Side-chain choices in a nanobody against a DUF4286 protein

The nanobody in this study covers a mostly helical surface of a DUF4286 domain-containing protein from Marinilabiliaceae. Two helical stretches and a small piece of strand form the site, where leucine, methionine, valine and proline lie among polar and charged residues.

Target sequence: MFVFNTTFVIQASKFQQWEQWLNNTYKPLTKNMIPMCDIGTYEVMTSENKDERTVSVQCKVSTPSDLETIHKQSPMVLGQMSSEFGQDVLYFSTILKSL

Starting nanobody: QVQLVETGGGLVQPGGSLRLSCTASGFKSSPGYMRWVRQAPGKGLEWLSGIFVEYNFPTYADSVKGRFTISRDNAKNTLYLQMNSLQPDDTAVYFCAADVIDDDSDFLGVEIKRYWGQGTQVTVSS

Backbone model:
Amino acid sequence: MFVFNTTFVIQASKFQQWEQWLNNTYKPLTKNMIPMCDIGTYEVMTSENKDERTVSVQCKVSTPSDLETIHKQSPMVLGQMSSEFGQDVLYFSTILKSL
Amino acid sequence: QVQLVETGGGLVQPGGSLRLSCTASGFKSSPGYMRWVRQAPGKGLEWLSGIFVEYNFPTYADSVKGRFTISRDNAKNTLYLQMNSLQPDDTAVYFCAADVIDDDSDFLGVEIKRYWGQGTQVTVSS
Repeated sequence: MFVFNTTFVIQASKFQQWEQWLNNTYKPLTKNMIPMCDIGTYEVMTSENKDERTVSVQCKVSTPSDLETIHKQSPMVLGQMSSEFGQDVLYFSTILKSL
Repeated sequence: QVQLVETGGGLVQPGGSLRLSCTASGFKSSPGYMRWVRQAPGKGLEWLSGIFVEYNFPTYADSVKGRFTISRDNAKNTLYLQMNSLQPDDTAVYFCAADVIDDDSDFLGVEIKRYWGQGTQVTVSS
């Protein structure tokens, strides 16, 4: 089991638009790439900055080949997001393997 | 030499339609993502639409959803933007852009190069 995690830091005023991008672009495109992937979306609970919201989006895949596919395509997909949102949405990605 | 060339701009009346074309040449590998962006006089760049080429997956800004349609002819290396129900505030220079994986890199990391066309003017006026 492998996880391609991306953590997004989203300006609160842009969260609705970003969530539309997540549901209408990121998730459907990722399913098109890896039909068997399992996508989990989790908001990070923080009390310190109400101007930003932080979301972890986790794509769970079963093979190294599927992980490589998501990893290779991620800069293009997240680059498109950055064209829409500029500095209002920041992100970083982490690759995880189950123990 | 990498080139993106936009054509199909012009003067159109409110409610009219135009089809923009963007012909890509000189790329070592096919672009992964292509897009349309516009710049109205005195304003910043506004992203309108893009397509993830390998997956034939179009995306649209809310401001143009339902009015504009992006498509690509892979055989001609040409990106299209069909623009319907045009209004005066659609007046702008329209640019094509392409994102390509940098094939000059041997690193495990993936790098993206972006290329821009020179733009085509669209004017919506009575």

All structures and effects on binding described here are a prediction model's estimates, presumably sensible but never measured. Residues are numbered sequentially along each chain, not by an antibody scheme. Each round makes one swap in the nanobody and compares the result with the running best, initially the starting design.

1. L108W, in CDR3, increases predicted affinity. The starting nanobody cannot be placed reliably on the target, whereas this variant settles with W108 against the target's strand residue I95. The broad indole ring may offer that hydrophobic side chain more surface than leucine does. The swap is kept.

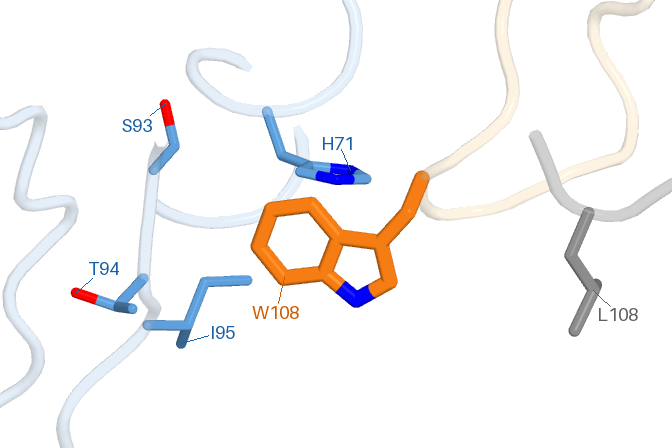
L108W near target H71 and I95, with the old binder laid onto the new pose; the old side chain is gray, the new one orange and target residues blue. Here and below, any dashes link polar atoms that lie close in one sampled model; the text follows the consensus of the predictions, so the two can differ.

2. R114T, also in CDR3, scores below the running best. R114 has no steady partner on the target, yet with threonine there the binding pose becomes uncertain. The contacts do not explain this, and arginine stays.

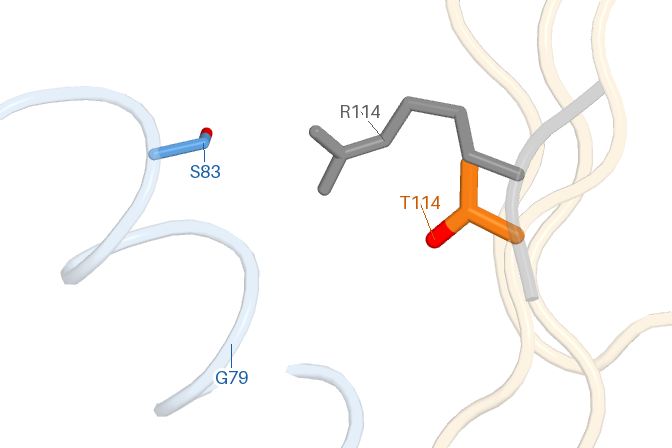
R114T with target G79 and S83.

3. Y55L, in CDR2, is predicted to weaken binding. The tyrosine rests against target L29, M33 and Q73, while the leucine variant has no dependable pose. Leucine is hydrophobic but perhaps too short to span this patch, and Y55 is retained.

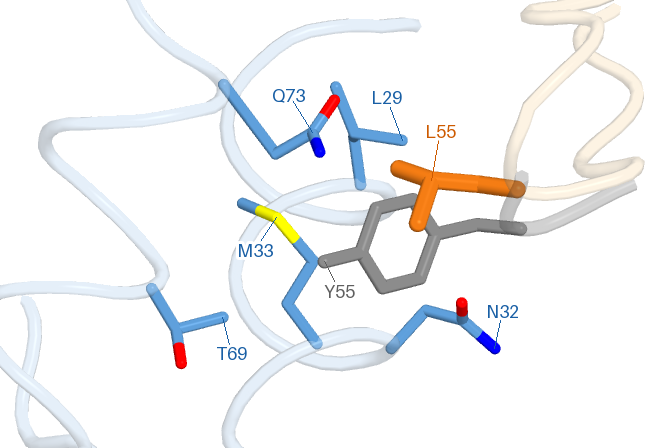
Y55L among target L29, N32, M33 and Q73.

4. With E54K, in CDR2, computed binding goes up. The glutamate only grazes target Q73, and the lysine makes no lasting contact, although nanobody T59 now meets target Q80. The benefit may be indirect, arising from the reversed charge or a small adjustment of the loop. K54 joins the running best.

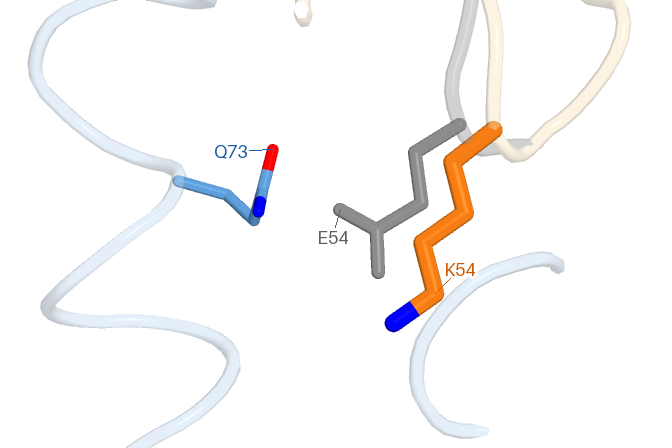
E54K beside target Q73.

5. F107S, in CDR3, sharply decreases predicted affinity. F107 nestles among target L67, E68, H71 and I95, and forms a backbone hydrogen bond with H71. With serine, the nanobody has no clear placement. A small polar group presumably cannot fill the space that the ring occupies, and the swap is dropped.

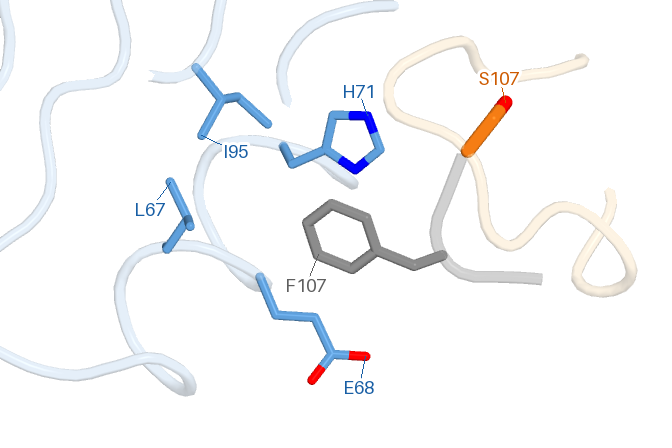
F107S near target L67, E68, H71 and I95, with the variant laid onto the earlier design's pose.

6. Y55M scores far below the running best and is discarded. At this stage Y55 lies against target L29, N32, M33 and Q73, with a backbone hydrogen bond to N32. Methionine keeps the other partners but loses N32. The pose also shifts: nanobody F57 moves from target T25 to N32, nanobody F52 and T59 reach T25, and framework residue W47 leaves target S83 and E84. Together with round 3, this suggests that hydrophobicity alone cannot replace tyrosine's flat ring and polar tip.

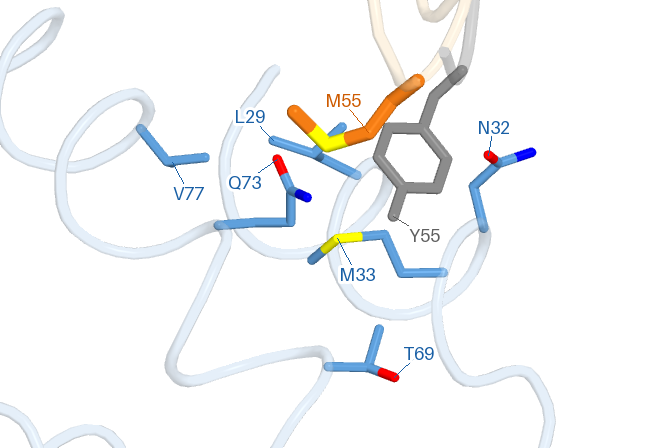
Y55M with target L29, N32, M33, Q73 and V77.

7. V110I, in CDR3, is predicted to strengthen binding greatly. Valine touches target K72 and P75, and isoleucine extends to H71 as well, although nanobody I112 loses touch with target M76. One extra carbon appears to improve the fit against the helix while preserving the branched shape. I110 is carried forward.

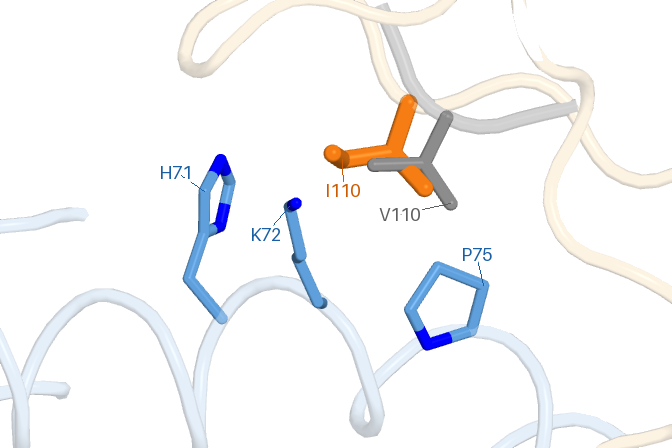
V110I beside target H71, K72 and P75.

8. Computed binding goes down steeply with I110H. Of isoleucine's target partners, H71, K72 and P75, histidine retains only P75. In the altered pose, nanobody F52 and T59 meet target T25 and nanobody I101 meets P75, but framework W47 comes away from target Q80, S83 and E84. A flat, polar ring seems a poor match for this spot, so isoleucine remains.

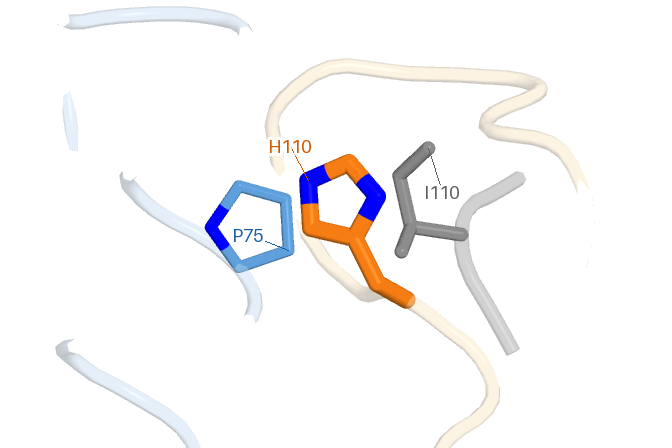
I110H near target P75, with the old binder laid onto the new pose.

9. I112V, in CDR3, is predicted to be harmful. Isoleucine sits against target P75, whereas valine only brushes it. The shorter side chain probably leaves a gap beside the proline ring, and the swap is not kept.

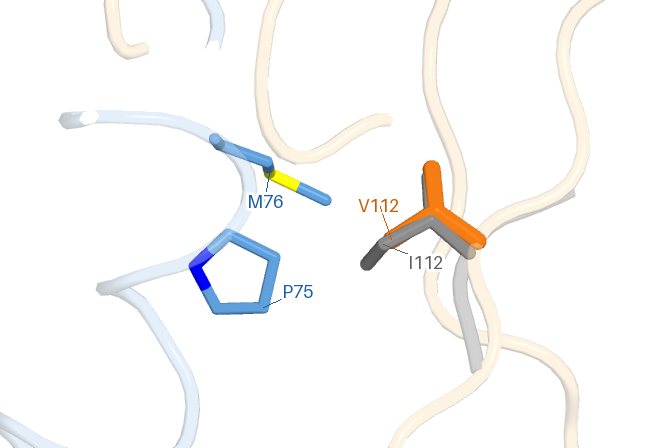
I112V with target P75 and M76.

10. Predicted affinity decreases with T59N, in CDR2. Threonine leans on target Q80, while asparagine hydrogen-bonds to target T25 and Q80 and rests against T25. Meanwhile, nanobody W47 loses target Q80 and S83, and nanobody D99 loses target M76. New hydrogen bonds must replace bonds to water, so they may not repay the lost packing. T59 stays.

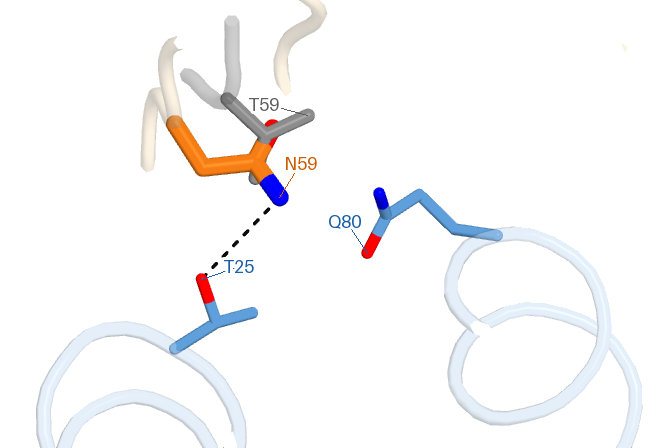
T59N with target T25 and Q80.

11. G32S, in CDR1, scores far below the running best and is set aside. Glycine scarcely reaches target M76, and serine makes fuller contact with it, so lost contacts cannot account for the result. The site may be too tight for a side chain, or the loop may need backbone angles that glycine adopts most easily.

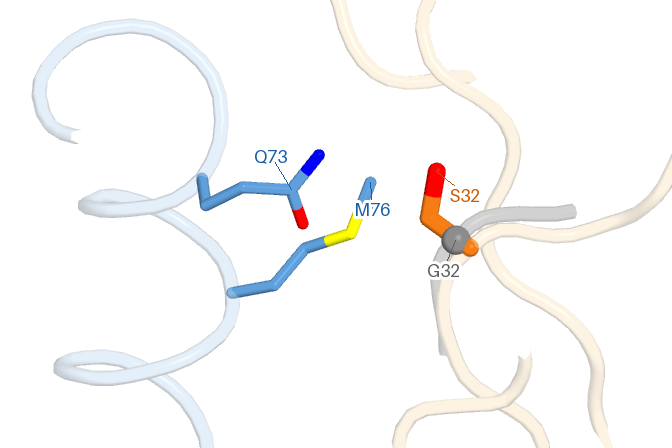
G32S near target Q73 and M76.

12. F52L, in CDR2, is predicted to weaken binding severely. F52 bridges the target's helical stretches, touching L29 on one and M76, V77 and Q80 on the other. The leucine variant yields no trustworthy pose, which suggests that the bridge needs the breadth of an aromatic ring. Phenylalanine is retained.

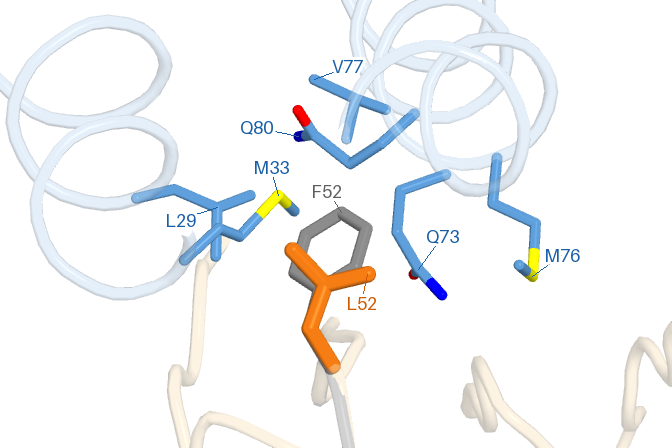
F52L among target L29, M76, V77 and Q80, with the variant laid onto the earlier design's pose.

13. G32A brings a large decrease in predicted affinity. Alanine presses on target M76, which glycine only skims, and nanobody I101 loses its own contact with M76. Since a methyl group also fares badly, serine's polarity is unlikely to be the whole problem in round 11. Crowding or backbone strain would fit both results, and G32 remains.

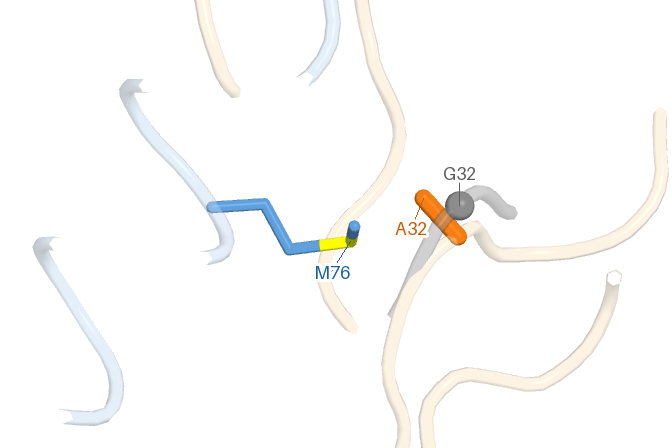
G32A beside target M76.

14. F52Y leaves computed binding about the same. Tyrosine keeps target L29 and V77 but gives up M76 and Q80. Nanobody Y33 gains a hydrogen bond to Q80 and nanobody I112 regains M76, while nanobody W47 and T59 lose target S83 and Q80, respectively. These changes may roughly cancel, with either ring able to bridge the helices. The running best keeps F52.

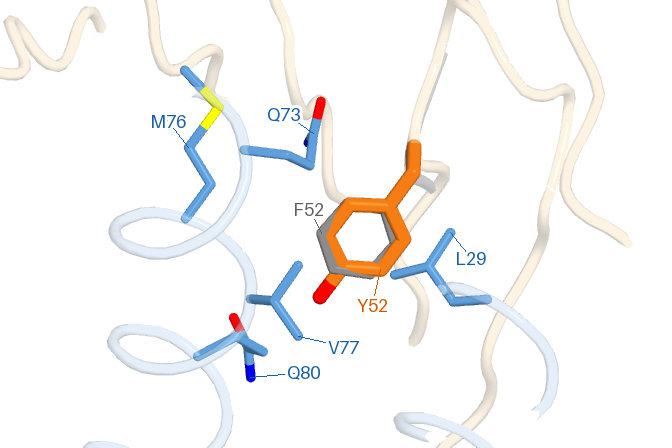
F52Y among target L29, M76, V77 and Q80.

15. R114K scores above the running best and is adopted. Neither side chain holds a steady contact with the target, so the interface offers no direct explanation. A long, positively charged residue may suit this part of CDR3, given threonine's result, but charge alone cannot explain lysine's advantage over arginine.

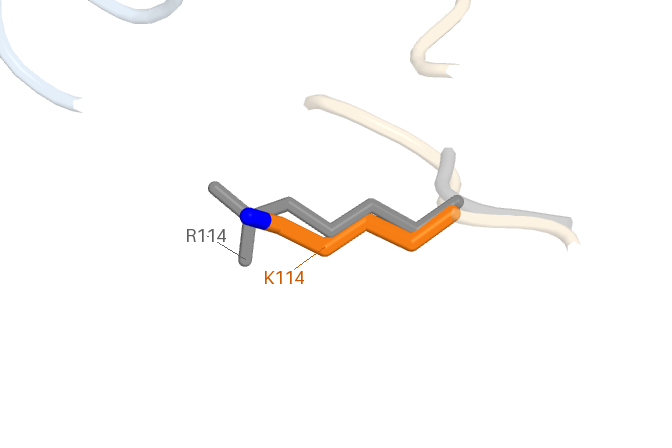
R114K, with no target residue close enough to be drawn.

16. I110A is predicted to be very harmful. In the running best, isoleucine lies against target H71 and K72, whereas alanine has no steady contact. Nanobody I101 also loses K72. Contacts gained by nanobody W108 with target I95, and by nanobody I112 with target M76, apparently do not compensate. Alanine is probably too short to reach the helix, and I110 stays.

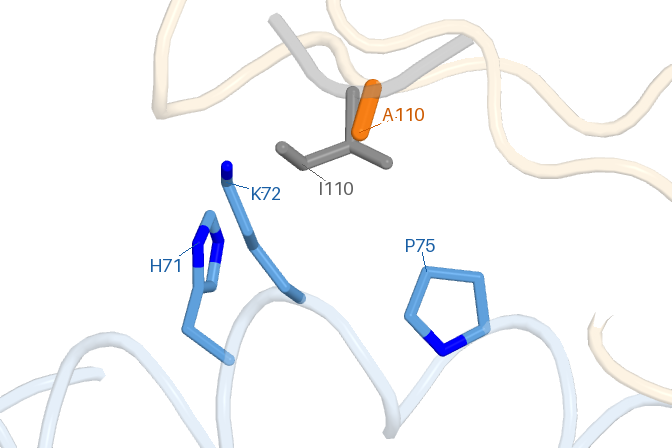
I110A beside target H71, K72 and P75.

17. With Y33P, in CDR1, computed binding goes down sharply. Tyrosine covers target M76 and Q80, but proline reaches only M76. Nanobody Y55 loses target L29 and nanobody I112 trades target P75 for M76, although nanobody T59 gains a hydrogen bond to Q80. Proline removes the aromatic surface and constrains the backbone next to nanobody G32, and either change could be costly. The swap is rejected.

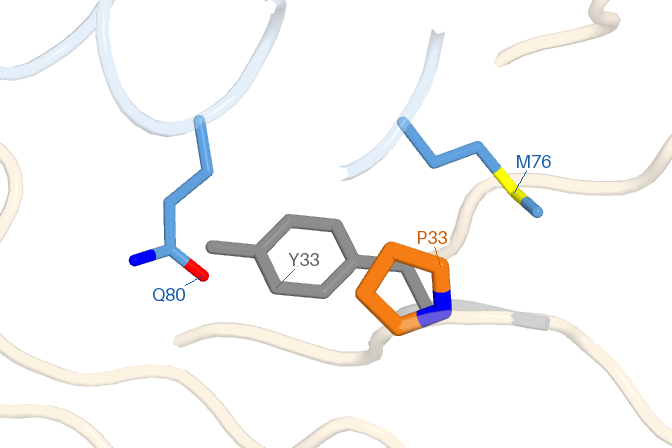
Y33P with target M76 and Q80.

The best design overall carries E54K+L108W+V110I+R114K. It scores far above the starting nanobody, and its interface is predicted with confidence.

Final nanobody: QVQLVETGGGLVQPGGSLRLSCTASGFKSSPGYMRWVRQAPGKGLEWLSGIFVKYNFPTYADSVKGRFTISRDNAKNTLYLQMNSLQPDDTAVYFCAADVIDDDSDFWGIEIKKYWGQGTQVTVSS

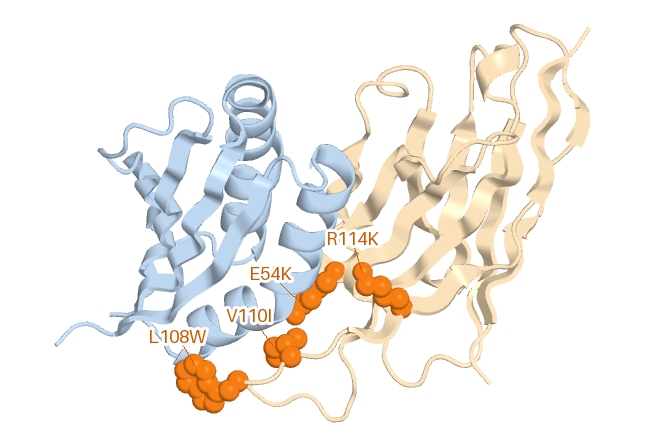
The whole final complex, with the target pale blue, the nanobody pale orange and the side chains that differ from the start as orange spheres.

Against this target, the predictions favor aromatic side chains spread across the helices. Nanobody position 52 accepts phenylalanine or tyrosine between target L29 and V77. Nanobody Y55 covers target L29, N32, M33 and Q73, nanobody Y33 lies over target M76 and Q80, and nanobody F107 fits among target L67, E68, H71 and I95. Tryptophan is preferred to leucine at 108, although its contact with I95 does not persist in the final model.

Along the target helix from H71 to P75, the predictions favor branched aliphatic residues with enough reach, with isoleucine ahead of valine at nanobody positions 110 and 112. They also prefer glycine at 32, threonine at 59, and lysine at 54 and 114, where the benefit comes without steady contact. Nanobody W47, F57, D99 and I101 complete the modelled interface, but no alternatives are tested there.

The changes to avoid, on these predictions, are replacing the interface rings with nonaromatic side chains, shortening either of those isoleucines, putting a polar ring at 110 or threonine at 114, adding a side chain at 32, and trading established packing for extra hydrogen bonds.